# A nanobody against the cyclin-dependent kinases regulatory subunit

The surface that this nanobody covers on the cyclin-dependent kinases regulatory subunit consists of two short helices, their neighbouring loops and the N-terminal tail. It presents a patch of leucines, a pair of glutamates and, along the tail, two lysines.

Target sequence: MSKKQIYYSDKYTDEEFEYRHVVLPKQLSKLVPTSHLMTEEEWRGLGVQQSQGWIHYMIHKPEPHILLFRRPLPKD

Starting nanobody: QVQLVESGGGLVQPGGSLRLSCAASGRTFSSDSLKSMAWFRQAPGQGLEAVATIIIRSGRAYYADSVKGRFTISRDNSKNTLYLQMNSLRAEDTAVYYCAAIVVDGEFSVYWGQGTLVTVSS

Every structure and every effect on binding described here comes from computation, not from experiment. Residues are numbered sequentially along each chain, without an antibody numbering scheme. Each variant is made from, and compared with, the best design so far, called the incumbent. All mutations are in the binder.

## The glycines at the end of the acidic helix

For V104S, the predicted change in binding is a large decrease. In the starting design, this CDR3 valine rests against target G47 and Q49, whereas the serine variant has no reliable bound model. A small polar side chain probably cannot replace the nonpolar cover that valine gives this loop.

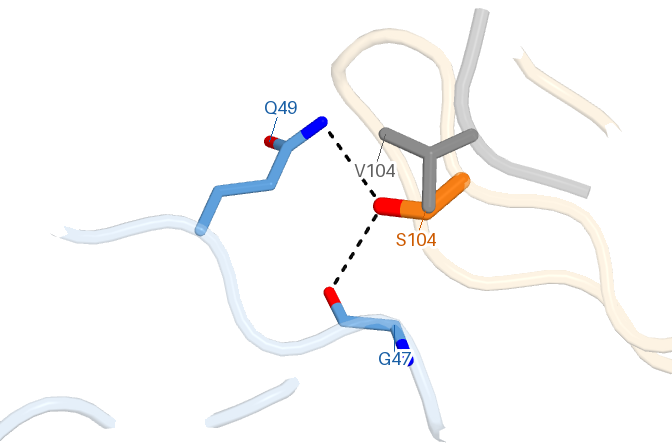
V104S beside target G47 and Q49, with the old side chain in gray, the new one in orange and target residues in blue. Dashes in these pictures mark polar contacts in a single prediction; the text follows the consensus of the predictions, so the two can differ.

When S36R is modeled, it appears to impair binding severely. Binder S36, in CDR1, lies against target G45 and hydrogen-bonds to its backbone. The arginine variant cannot be placed with confidence, which suggests that this close approach leaves no room for a long side chain.

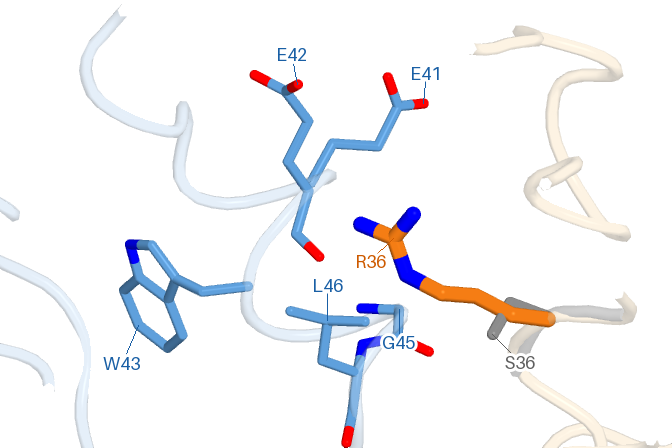
S36R with target E41, E42, W43, G45 and L46.

## CDR2 and the glutamate pair

Predicted affinity stays about level with Y62R. The binder's tyrosine touches target H36 and E42 and hydrogen-bonds to the latter. Arginine instead forms a salt bridge with E42, meets target P33 and hydrogen-bonds to the backbone of target L31. The two sets of contacts seem comparable in value, and the starting design remains the incumbent.

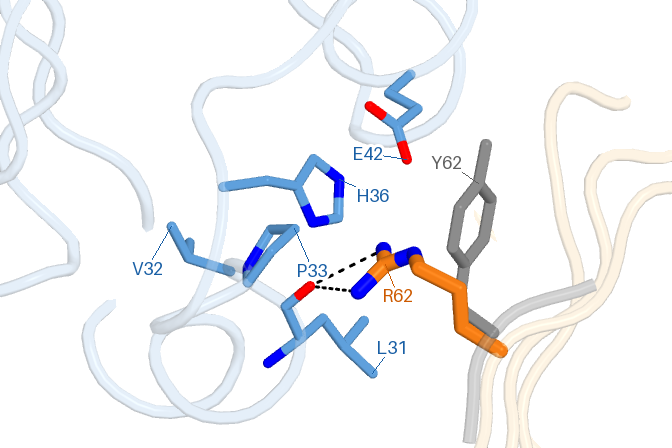
Y62R with target L31, P33, H36 and E42.

T53Y/Y62I is predicted to improve binding and becomes the incumbent. Binder T53 only grazes target L31, but tyrosine reaches both L31 and L46 and hydrogen-bonds to the backbone of target E42. Its ring suits the leucines, while its hydroxyl finds a polar partner. Binder I62 keeps contact with E42 but gives up the old hydrogen bond and the contact with target H36. Elsewhere, binder A38 meets target L31, and binder R60 gains packing and a salt bridge with target E42. Fuller coverage of the leucines is a plausible cause, although this variant does not separate the two mutations.

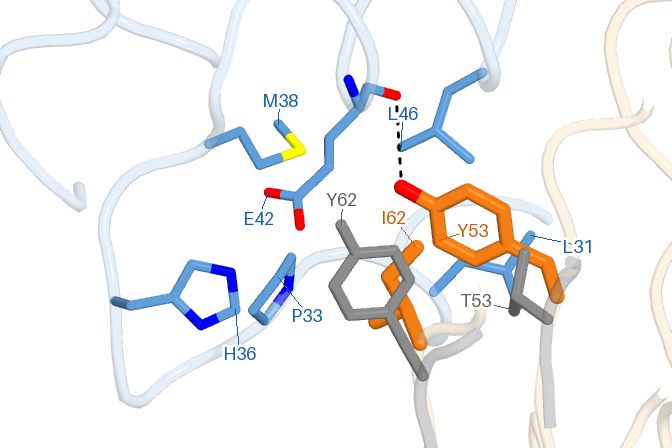
T53Y/Y62I with target L31, P33, H36, M38, E42 and L46.

For Y53K/R60N, computed binding falls sharply, and no dependable complex emerges. The binder loses both the ring that covers target L31 and L46 and the arginine that pairs with target E42. Either loss could be responsible.

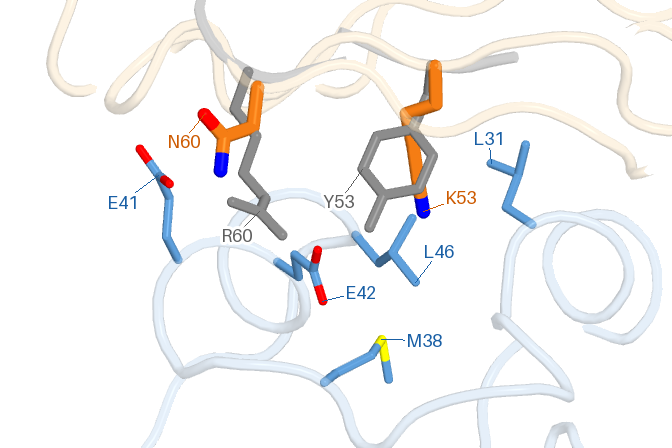
Y53K/R60N with target L31, M38, E41, E42 and L46.

## The leucine patch and the N-terminal tail

In the model, Y53T/F108V appears to impair binding greatly. It removes binder Y53 from the leucines and shortens CDR3 residue F108, which in the incumbent touches target K4, I6, P25, L28 and G47. The variant has no trustworthy placement, and this comparison alone cannot divide the loss between the two rings.

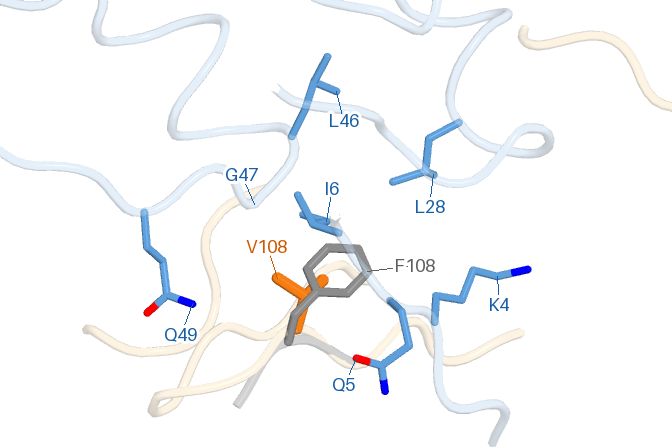
F108V, one mutation of the pair, with target K4, I6, L28 and G47.

Predicted affinity goes down with S109L. The CDR3 serine makes only glancing contact with target S2, and leucine lies against target K3. The added contact does not explain the decline, and the incumbent keeps its serine.

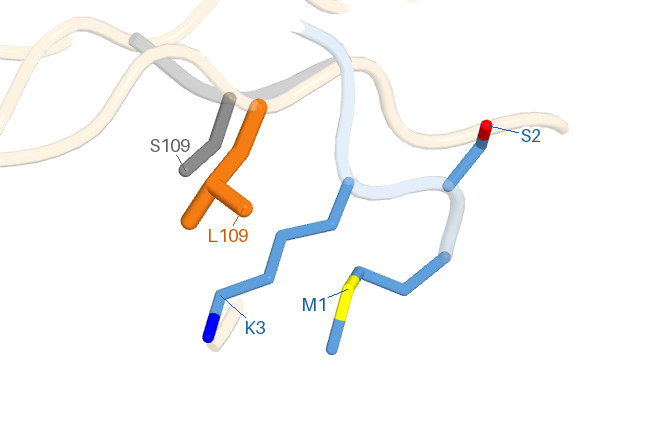
S109L with target M1, S2 and K3.

V110L is expected to have little effect on binding and is not carried forward. Binder V110 shares a main-chain hydrogen bond with target S2, whereas leucine contacts target L28. Binder R60 also gains a salt bridge with target E41, while binder I55 loses touch with target E42. These exchanges may roughly cancel.

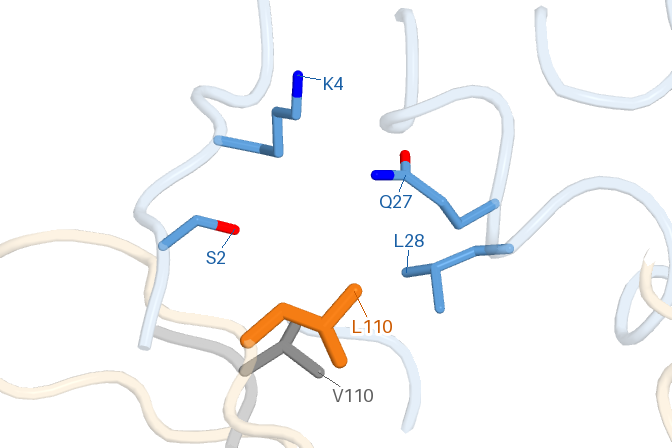
V110L with target S2, K4, Q27 and L28.

## The acidic helix and contacts across the interface

The computed result for S36D is a steep decrease in binding, with no credible bound arrangement. Aspartate is much smaller than arginine, but its carboxylate cannot donate a hydrogen bond as the serine hydroxyl can. A negative charge may also sit poorly among the backbone carbonyls around target G45, at the end of the helix.

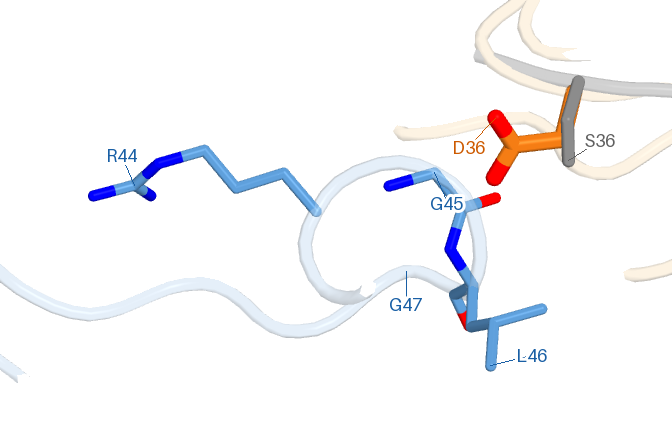
S36D with target R44, G45, L46 and G47.

Modeling I55K/V110T points to severely impaired binding. In the incumbent, binder I55 rests on target E41 and E42, and binder V110 bonds to the backbone of target S2. Lysine might seem a natural partner for the glutamates, yet the variant cannot be positioned reliably. Lost nonpolar surface at either position could account for this.

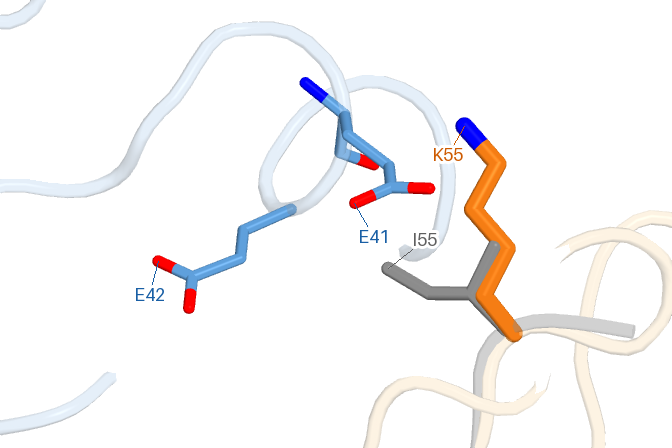
I55K, one mutation of the pair, with target E41 and E42.

Predicted affinity drops far with S36D/S109T, and the bound geometry is again uncertain. The mutations replace the binder serine that bonds to target G45 and the one that brushes target S2. Because S36D causes a large loss alone, the result says little about the threonine.

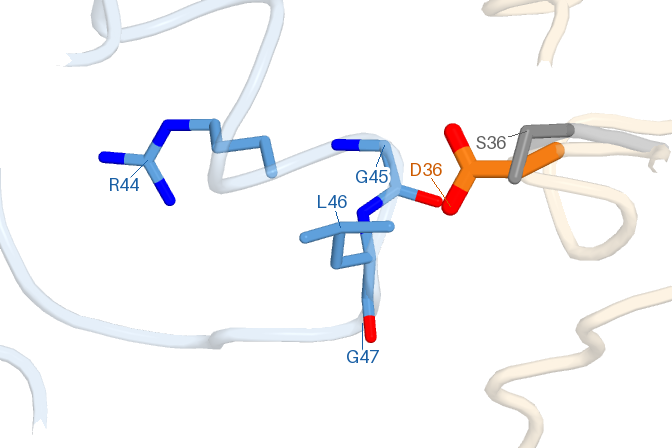
S36D, from S36D/S109T, with target R44, G45, L46 and G47.

S36Y is predicted to weaken binding greatly and yields no convincing complex. Tyrosine retains a hydroxyl but carries it at the far end of a ring, presumably too distant to reproduce serine's bond to target G45.

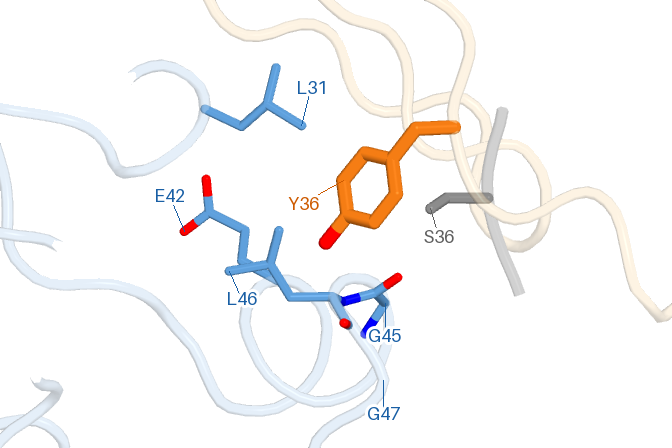
S36Y with target L31, E42, G45, L46 and G47.

For I62R, computed binding is essentially unchanged, so isoleucine stays. Arginine trades contact with target E42 for contact with target P33. Binder R60 shifts its salt bridge from target E42 to E41 and no longer lies against E42, while binder S36 loses its packing with target G45. As with Y62R, a positive charge near the glutamates brings no evident advantage.

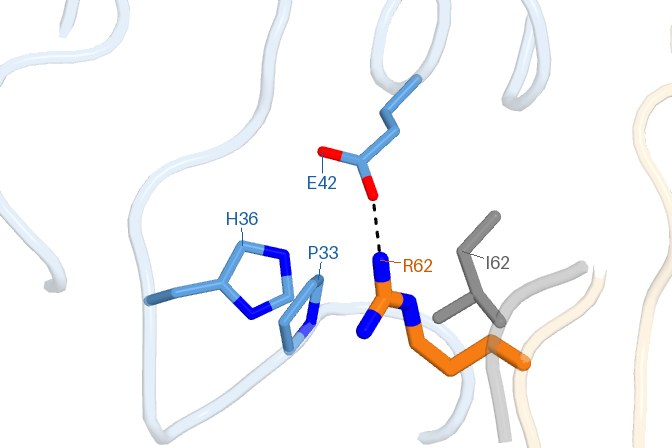
I62R with target P33, H36 and E42.

As modeled, S36F appears to impair binding severely, leaving no well-defined complex. Phenylalanine has no hydroxyl to offer the backbone of target G45. Basic, acidic and aromatic replacements all fare poorly, so the site probably depends on serine's small size, its hydrogen bond or both.

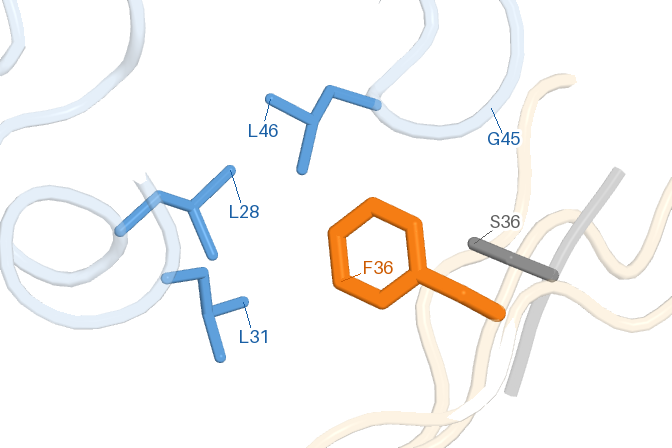
S36F with target L28, L31, G45 and L46.

## CDR3 along the N-terminal tail

Predicted affinity rises with F108V alone, and this variant becomes the incumbent. Valine gives up the ring's contacts with target I6, P25 and L28, keeps those with K4 and G47, and gains a main-chain hydrogen bond with target K4. Binder F40 and I62 also pick up target K30 and P33, respectively, while binder I55 loses target E42. The smaller, β-branched residue may let CDR3 pair more closely with the tail. This variant differs from Y53T/F108V only at binder position 53, so that earlier loss points to the removal of Y53.

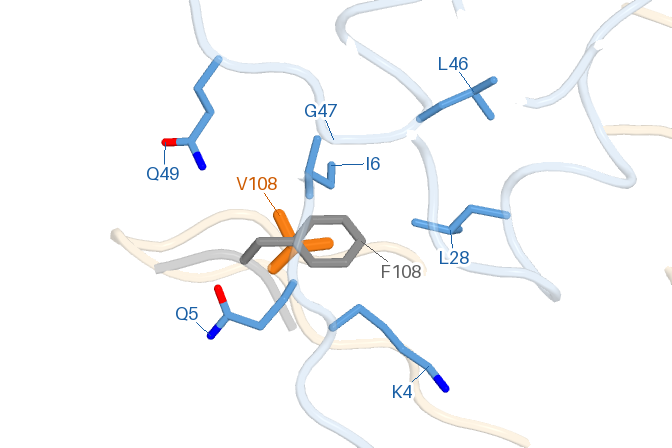
F108V with target K4, I6, L28 and G47.

S109L, now made alongside V108, is predicted to improve binding and is retained. In this background, binder S109 touches target M1, and leucine spans both M1 and K3, although binder V110 loses contact with target L28. The same mutation is unfavorable beside F108, where leucine meets only K3. V108 plausibly positions the loop so that leucine can reach the methionine as well as the nonpolar stem of the lysine.

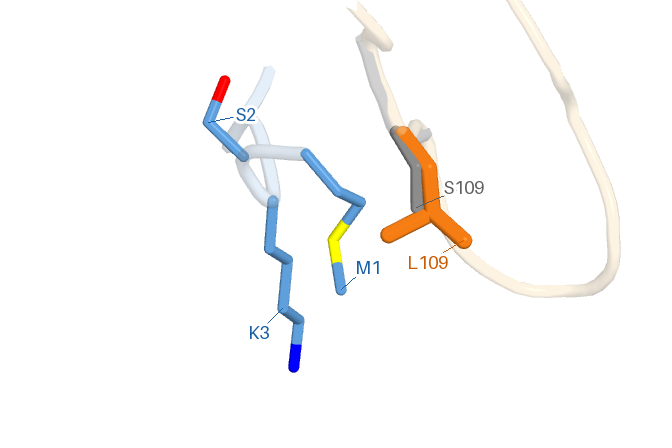
S109L with target M1, S2 and K3.

## The whole interface

The best design overall carries T53Y/Y62I/F108V/S109L. Its predicted binding is far better than that of the starting nanobody, and its interface is modeled with confidence.

Final nanobody: QVQLVESGGGLVQPGGSLRLSCAASGRTFSSDSLKSMAWFRQAPGQGLEAVAYIIIRSGRAIYADSVKGRFTISRDNSKNTLYLQMNSLRAEDTAVYYCAAIVVDGEVLVYWGQGTLVTVSS

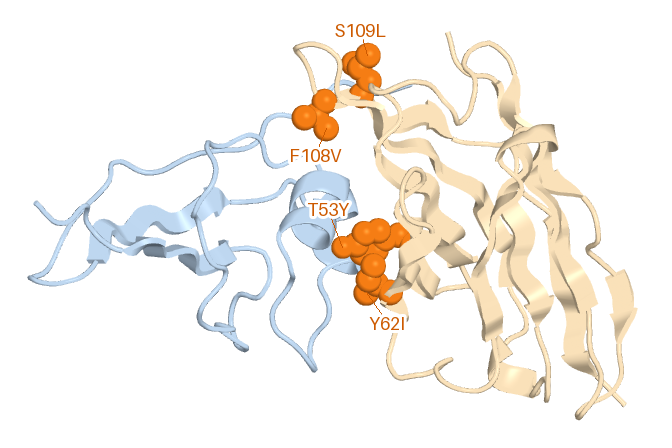
The final complex, with the target in pale blue, the binder in pale orange and the side chains of T53Y/Y62I/F108V/S109L as orange spheres.

At the target's helices, the predictions favor a tyrosine at binder position 53 to cover target L31 and L46 and bond to the E42 backbone. They also favor a small serine at binder 36 against target G45, and a nonpolar valine at binder 104 over target G47 and Q49. Binder I55, S58 and R60 engage the glutamate pair, although no variant isolates their contributions. Binder positions 62 and 110 are more tolerant, accepting arginine and leucine, respectively, with little change.

Along the tail, the predictions favor main-chain pairing with target S2 and K4, a compact valine at binder 108 and, with that valine present, a leucine at binder 109 over target M1 and K3. They disfavor bulk or charge at binder 36, serine at 104, removal of Y53, the combination I55K/V110T, and leucine at 109 while F108 remains.